The target was V-type proton ATPase subunit E from Deinococcus deserti.

Target sequence: MALDKLLEQEAQSEIERIRAEARDRSQMIVAQAQERAQALIESRQRALETQRQAGIVRARSAADLDLNAARLTASESGMSQVYELVNQQITEITRVPEYRDILGRLIYQAREVITDAEAVEVNPAEAALARELVHDIAVRENPAIQGGVRVVARGGKSGITNTLAGRLERVRGELAPQVSRLLAE

Starting binder sequence: MTKKEIKVVMRILDELRKNVSPDGKHTKSILIILKKFGLVIAKDSPDIKEVEKFFDEKIKKAN

Folding the sequences together gives this model.
């Protein structure tokens, strides 16, 4: 009687131990599956965030390029307007007293290049002023010249034109790359 | 015109001044004329005073 009850109690205890181990293993399997599922979700969330940030960077870079191109186009139009305004003012500038010194400089510079000068050609409106500045060679009227001079070499086949408009065009050419970079910033 | 564009115009006109008289003779007369260009270009800009100041300072320093 006592031995039979002891063996039965030990069998019940072993059954309970086996069931407890099975429940612990089952809970561990579920916990590991949940942990792996959460890690997958977080990994995909990180990948999507990286893709989103890369997309924002690309869109911003494209927008910056478009803005810089528009600024360059506006800069070119603005510089063309500057040259038009200068050309429109040239005839009025010949009436300003300070222009005498400028015309003298332009004549001197052209004669440094054309050492065998035959004549100085100027606009009809500037001819009286040019005759006050030049006495050793002919002063000729040429309506195609404005705001400066053309010095003609002997034989009439060569010469140099030295005008404010010509000098402004040279400055435009020399500064164009620098101006473009400045306006693109 | 923007403020940046006005600064570009003033730089271009100052380079024109240097190109017209590299030895510095008659600088004052050239600056007076180029100030007129700058003022016409900047006529409707709120920055027209900056153009005046730029050229007036250089004219004051010229002989």
């Amino acid at each position: 009687m006592a031995l039979d009850k002891l063996l039965e109690q030990e069998a019940q205890s072993e059954i309970e131990r086996i069931r407890a181990e099975a429940r612990d293993r089952s809970q561990m399997i579920v916990a590991q599956a949940q942990e792996r599922a959460q890690a997958l979700i977080e990994s995909r969330q990180r990948a999507l965030e990286t893709q989103r940030q890369a997309g924002i960077v690309r869109a911003r870079s494209a927008a910056d390029l478009d803005l810089n191109a528009a600024r360059l186009t506006a800069s070119e139009s603005g510089m063309s307007q500057v040259y038009e305004l200068v050309n429109q003012q040239i005839t009025e500038i010949t009436r300003v007293p300070e222009y005498r010194d400028i015309l003298g400089r332009l004549i001197y510079q052209a004669r440094e290049v054309i050492t065998d000068a035959e004549a100085v050609e100027v606009n009809p409106a500037e001819a009286a002023l040019a005759r006050e500045l030049v006495h050793d060679i002919a002063v000729r009227e040429n309506p195609a010249i404005q705001g400066g001079v053309r010095v003609v070499a002997r034989g009439g086949k060569s010469g140099i034109t030295n005008t404010l408009a010509g000098r402004l065009e040279r400055v435009r050419g020399e500064l164009a790359p620098q101006v473009s970079r400045l306006l693109a910033e | 015109m923007t403020k940046k564009e006005i600064k570009v115009v003033m730089r271009i006109l100052d380079e024109l001044r240097k190109n017209v008289s590299p030895d510095g003779k008659h600088t004052k007369s050239i600056l007076i004329i180029l100030k007129k260009f700058g003022l016409v270009i900047a006529k409707d800009s709120p920055d027209i005073k900056e153009v005046e100041k730029f050229f007036d300072e250089k004219i004051k320093k010229a002989n």

Every structure and binding outcome described here was predicted by computation, and none was measured.

The first trial changed binder lysine 25 to glutamine and isoleucine 33 to tyrosine, and was predicted to be neutral. In the loop between the binder's helices, Gln25 rested against target Arg105, which the lysine had only grazed. On helix 2, Tyr33 gave up the isoleucine's contacts with target Tyr99 and Ile102 but reached Val96 and hydrogen-bonded to Gln89. Gains and losses may have cancelled, and the starting design remained the reference.

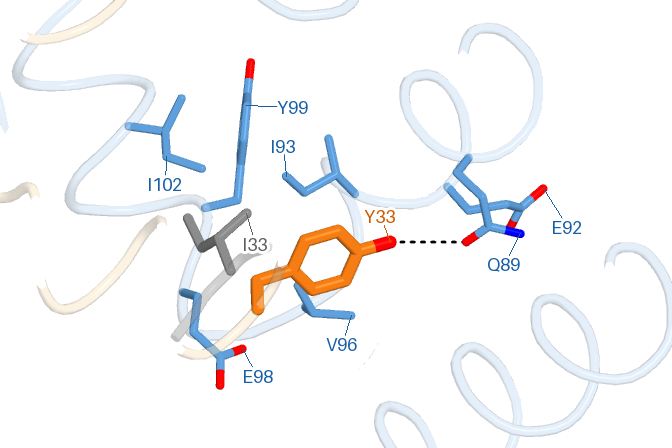
Isoleucine 33 to tyrosine near target Gln89, Ile93 and Glu98, with the old side chain gray, the new one orange and target residues blue. Each close-up shows one of several predicted models, with close polar atoms joined by dashes; the text follows the consensus of the predictions, so the two can differ.

In the second trial, valine 9 to leucine and arginine 11 to leucine, both on helix 1, raised predicted affinity greatly. Leu9 lay against target Val82, as the valine had. Position 11 exchanged a hydrogen bond to target Gln178 for nonpolar contact with Leu175, and binder Leu13 gained target Val86. A better match to this hydrophobic surface was a plausible cause, although neither substitution was tested alone. Both were carried forward in the new reference.

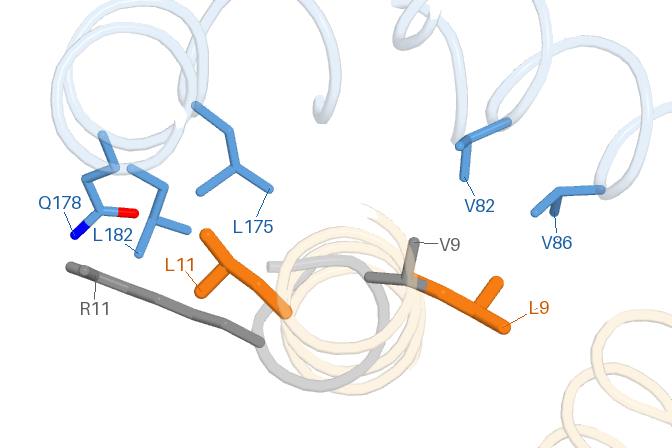
Valine 9 to leucine and arginine 11 to leucine, with target Val82, Leu175 and Gln178.

The third trial, leucine 16 to tyrosine on helix 1, came out far behind in the prediction. The leucine had touched target Arg167, while the tyrosine also reached Ile90, Leu164 and Leu168 and hydrogen-bonded to the Leu164 backbone. However, the hydrogen bonds from binder Val20 to target Gln109 and from binder Ser29 to target Asp101 disappeared. The larger ring may have made its own contacts at the cost of displacing other parts of the binder.

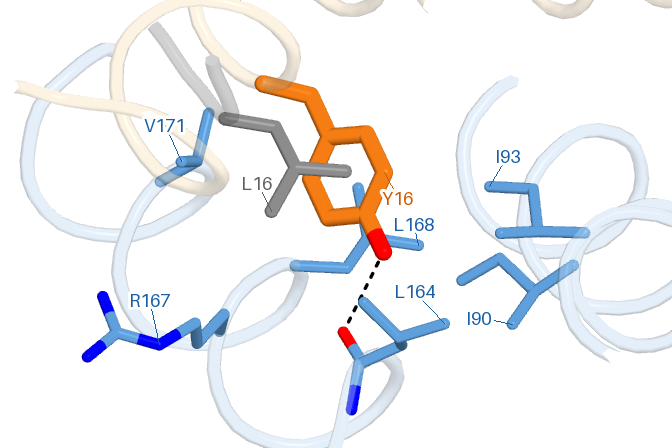
Leucine 16 to tyrosine among target Ile90, Leu164, Arg167 and Leu168.

The fourth trial combined asparagine 19 to glutamine with valine 20 to aspartate, and predicted affinity fell sharply. At this end of helix 1, Gln19 kept a backbone hydrogen bond to target Arg167 but switched its side-chain bond to Glu174. Asp20 formed a salt bridge with target Arg167, and its backbone bonded to Arg105 in place of Gln109. The salt bridge may not have repaid the cost of removing water from a carboxylate near target Leu106 and Leu164, though the pairing left the cause uncertain.

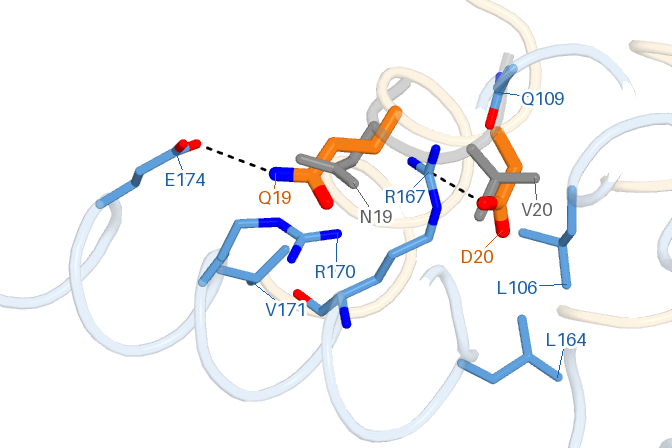
Asparagine 19 to glutamine and valine 20 to aspartate, with target Gln109, Arg167 and Glu174.

Leucine 11 to asparagine and leucine 16 to phenylalanine, the fifth trial, were predicted to be strongly deleterious together. The leucines had met target Leu175 and Arg167, respectively, but the variant could not be placed reliably, so its contacts offered no explanation. Lost hydrophobicity at position 11 or, as with tyrosine, excess bulk at position 16 could have been responsible.

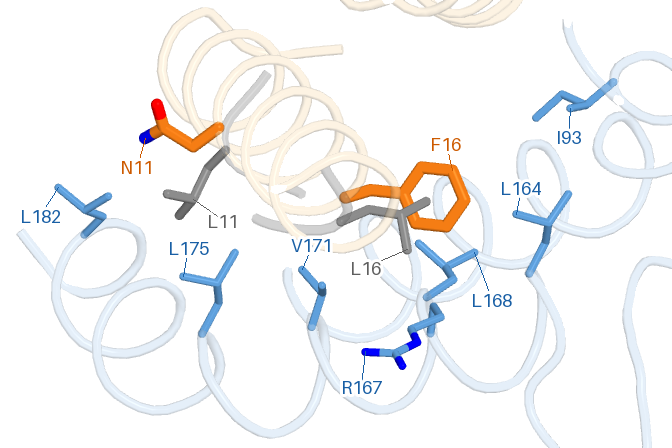
Leucine 11 to asparagine and leucine 16 to phenylalanine, with target Leu164, Arg167 and Leu175.

With isoleucine 12 to tyrosine and isoleucine 41 to threonine in the sixth trial, predicted affinity decreased steeply. In the reference, Ile12 on helix 1 sat against target Val82 and Tyr83, and Ile41 on helix 2 against Leu85, Val86 and Gln89. No dependable binding arrangement emerged for the variant. Enlarging one side chain while making the other smaller and polar may have spoiled their shared fit along this target helix.

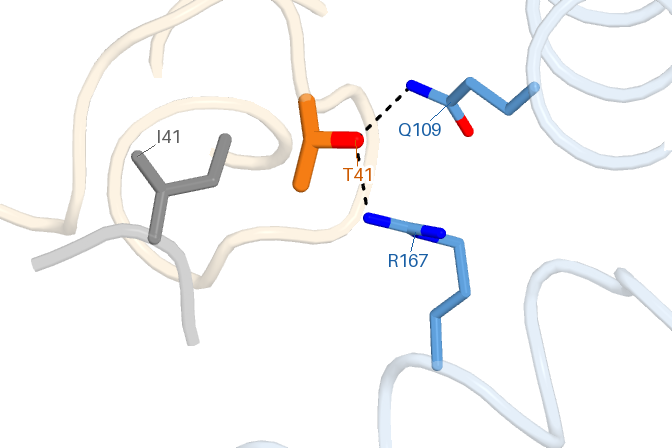
Isoleucine 41 to threonine, with the old binder overlaid on the new pose and target Gln109 and Arg167 drawn.

The seventh trial changed lysine 25 to glutamate and isoleucine 32 to asparagine, and came out well behind the reference in the prediction. Lys25 in the loop had leaned on target Arg105, and Ile32 on helix 2 on target Glu98, whereas their replacements hardly reached these partners. Binder Ser21 gained a hydrogen bond to target Arg105, but binder Asp23 lost its salt bridge to it. An extra acid near the arginine thus produced no new ion pair, and the loop may instead have rearranged.

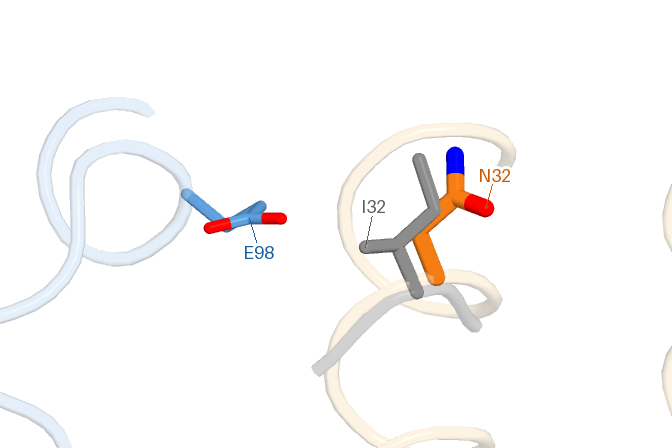
Isoleucine 32 to asparagine beside target Glu98.

In the eighth trial, serine 29 to arginine and lysine 36 to isoleucine, both on helix 2, caused a large fall in predicted affinity. Ser29 had fitted against target Glu98 and Asp101, hydrogen-bonding to the latter, while Lys36 only brushed Val96. The variant's position on the target was too uncertain to interpret. Arginine suited the nearby acids in charge, but may have been too long for the space serine had occupied.

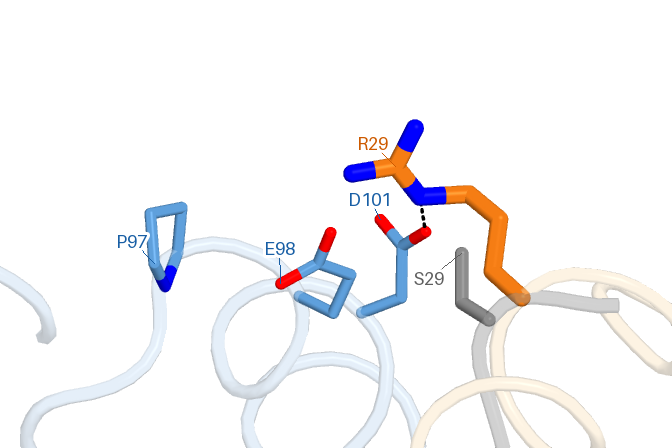
Serine 29 to arginine near target Pro97, Glu98 and Asp101.

The ninth trial, isoleucine 33 to leucine with phenylalanine 37 to glutamine, was predicted to be highly deleterious. Leu33 retained target Val96 and Ile102 but lost Ile93, Glu98 and Tyr99. A turn further along helix 2, Gln37 retained target Ile93 but lost Gln89 and Ile90. Contacts on helix 1 shifted too. A polar amide facing hydrophobic residues, or the different branching of leucine, may have altered how the whole binder sat.

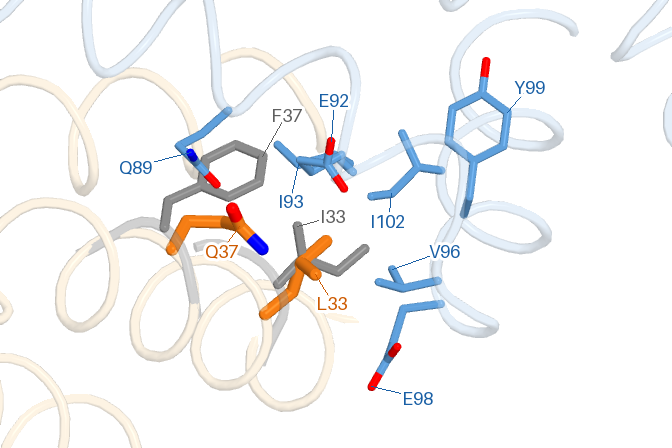
Isoleucine 33 to leucine and phenylalanine 37 to glutamine, with target Gln89, Ile93, Val96 and Ile102.

For the tenth trial, aspartate 23 to tyrosine and valine 40 to serine, predicted affinity fell far below that of the reference. Tyr23 found no lasting partner to replace the aspartate's salt bridge with target Arg105, and its loop neighbor His26 lost target Asp101 and Arg105. On helix 2, Ser40 hydrogen-bonded to target Gln89, where valine had made nonpolar contact. Release of the loop seemed the likelier cause, but the serine could have contributed.

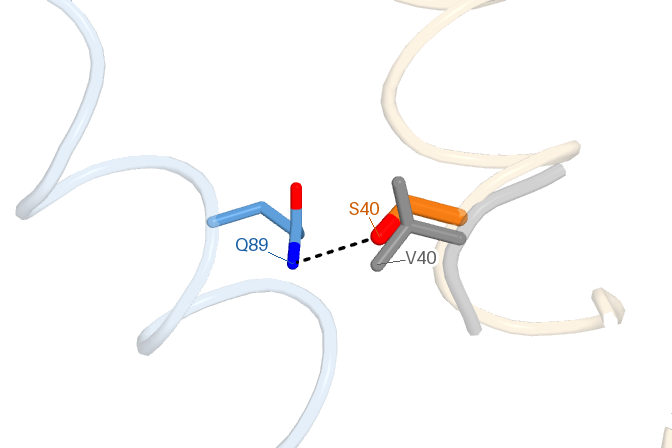
Valine 40 to serine beside target Gln89.

The eleventh trial made one substitution, valine 20 to glutamate, and predicted affinity decreased greatly. The Val20 backbone had hydrogen-bonded to target Gln109, while the glutamate variant gave no trustworthy complex to inspect. Taken with the earlier aspartate, the result suggested that this position tolerated negative charge poorly, despite the target arginines nearby.

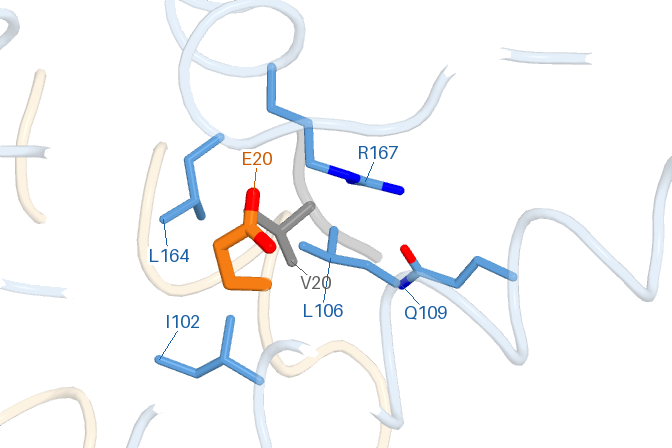
Valine 20 to glutamate among target Ile102, Leu106, Gln109, Leu164 and Arg167.

Asparagine 19 to tryptophan and isoleucine 41 to leucine put the twelfth trial far behind in the prediction. Asn19 had hydrogen-bonded to target Arg167 and touched Val171, and Ile41 had covered Leu85, Val86 and Gln89. The variant's placement was unresolved, so contacts could not distinguish the effect of a bulky indole from that of altered branching. The design from the second trial was still the reference.

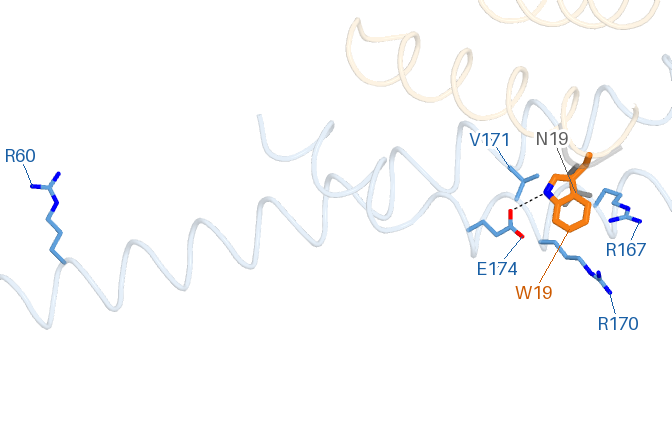
Asparagine 19 to tryptophan near target Arg167, Arg170, Val171 and Glu174.

The thirteenth trial paired asparagine 19 to glutamine with isoleucine 33 to alanine, and was predicted to be beneficial. Gln19 stayed against target Arg167 and Val171, but replaced the hydrogen bonds to Arg167 with a side-chain bond to Glu174 and a backbone bond to Gln109. Ala33 kept only target Ile93 and Glu98. The longer amide's reach, the room freed on helix 2, or both may have helped. The result also pointed to Asp20 as the likelier liability in the fourth trial. Both substitutions entered the reference.

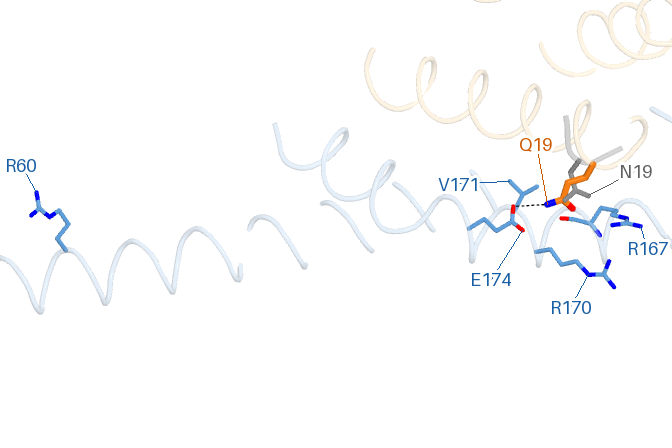
Asparagine 19 to glutamine near target Arg167, Arg170, Val171 and Glu174.

In the fourteenth trial, phenylalanine 37 to alanine came out slightly ahead in the prediction. Ala37 kept target Ile93 and gave up Val86, Gln89 and Ile90. Meanwhile binder Leu9, Leu13 and Val40 gained target Val82, Val86 and Gln89, respectively, although binder Met1 and Leu16 lost contacts. Removing the ring without adding a polar group may have let the neighbors settle closer. This variant became the reference.

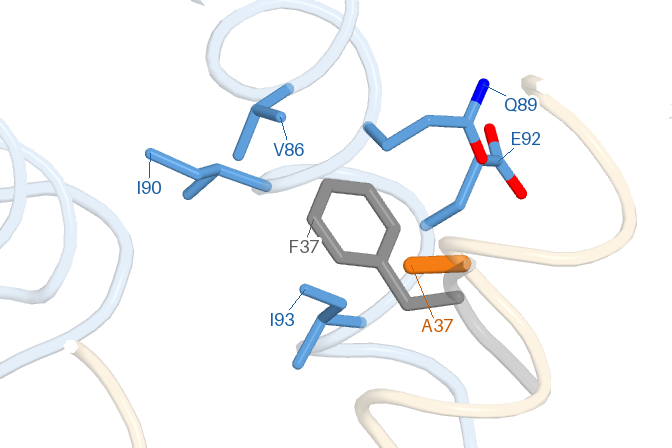
Phenylalanine 37 to alanine, with target Val86, Gln89, Ile90 and Ile93.

The fifteenth trial, leucine 11 to methionine with proline 22 to asparagine, left predicted affinity essentially unchanged. Met11 met target Leu175 and Gln178 instead of Leu182, the leucine's partner in the reference. In the loop, Asn22 hydrogen-bonded to target Arg105 and Gln109, which the proline had scarcely reached. Such bonds may have added little because they replaced bonds to water. Neither substitution was kept.

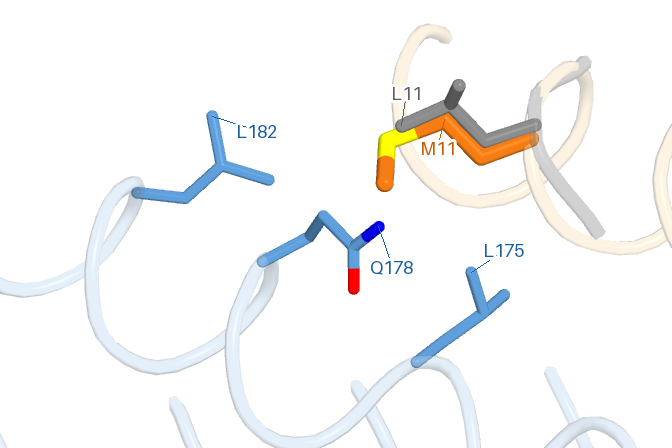
Leucine 11 to methionine near target Leu175, Gln178 and Leu182.

The sixteenth trial changed isoleucine 12 to valine and valine 20 to isoleucine, and was predicted to be neutral. Val12 held target Tyr83 but lost Val82. Ile20 kept the valine's contacts with target Ile102, Arg105 and Gln109, adding Leu164 and a backbone hydrogen bond to Arg105. These conservative substitutions may have been individually harmless or may have offset each other, and the reference stood.

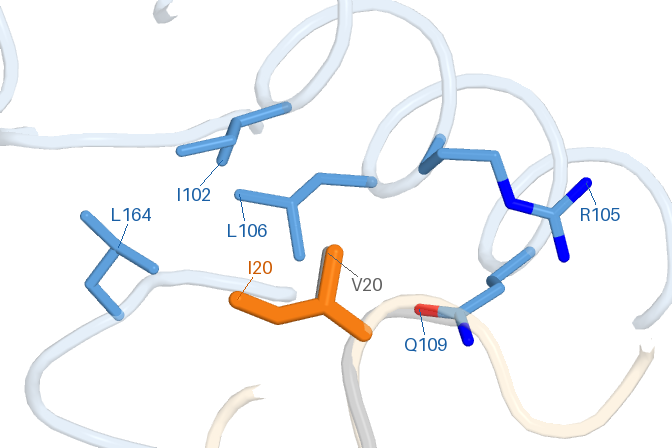
Valine 20 to isoleucine among target Ile102, Arg105, Gln109 and Leu164.

The best design overall came from the fourteenth trial and was far ahead of the start in the prediction, with a confidently modelled interface. It carried valine 9 to leucine, arginine 11 to leucine, asparagine 19 to glutamine, isoleucine 33 to alanine and phenylalanine 37 to alanine.

Final binder sequence: MTKKEIKVLMLILDELRKQVSPDGKHTKSILIALKKAGLVIAKDSPDIKEVEKFFDEKIKKAN

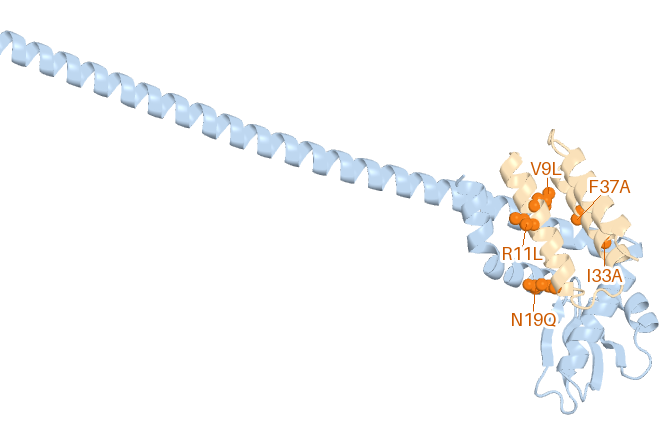
The whole final complex, with the target pale blue, the binder pale orange and the side chains that differ from the start as orange spheres.

For this target, the predictions favored an aliphatic face on binder helix 1, with Val8, Leu9, Leu11, Ile12 and Leu13 covering target Val82, Tyr83, Val86, Val179, Leu182 and Leu183. Further along, they favored leucine at position 16, glutamine at 19 within reach of target Glu174, and valine or isoleucine at 20 against target Ile102. The loop and the start of helix 2 supplied polar anchors, binder Asp23 to target Arg105 and binder Ser29 to target Asp101. Helix 2 did best with small alanines at 33 and 37, the former tested only alongside Gln19, while Ile32, Val40 and Ile41 maintained contact with target Glu98, Gln89 and Leu85.

The clearest things to avoid, in the predictions, were tyrosine at binder position 16 and glutamate at 20, and probably aromatic rings and acids at those respective sites more generally. Paired substitutions argued less firmly against bulky residues at 12, 19 and 29, polar replacements at 11, 32, 37, 40 and 41, and removal of Asp23. Overall, the predictions favored side chains compact enough to let both helices and the loop meet the target together.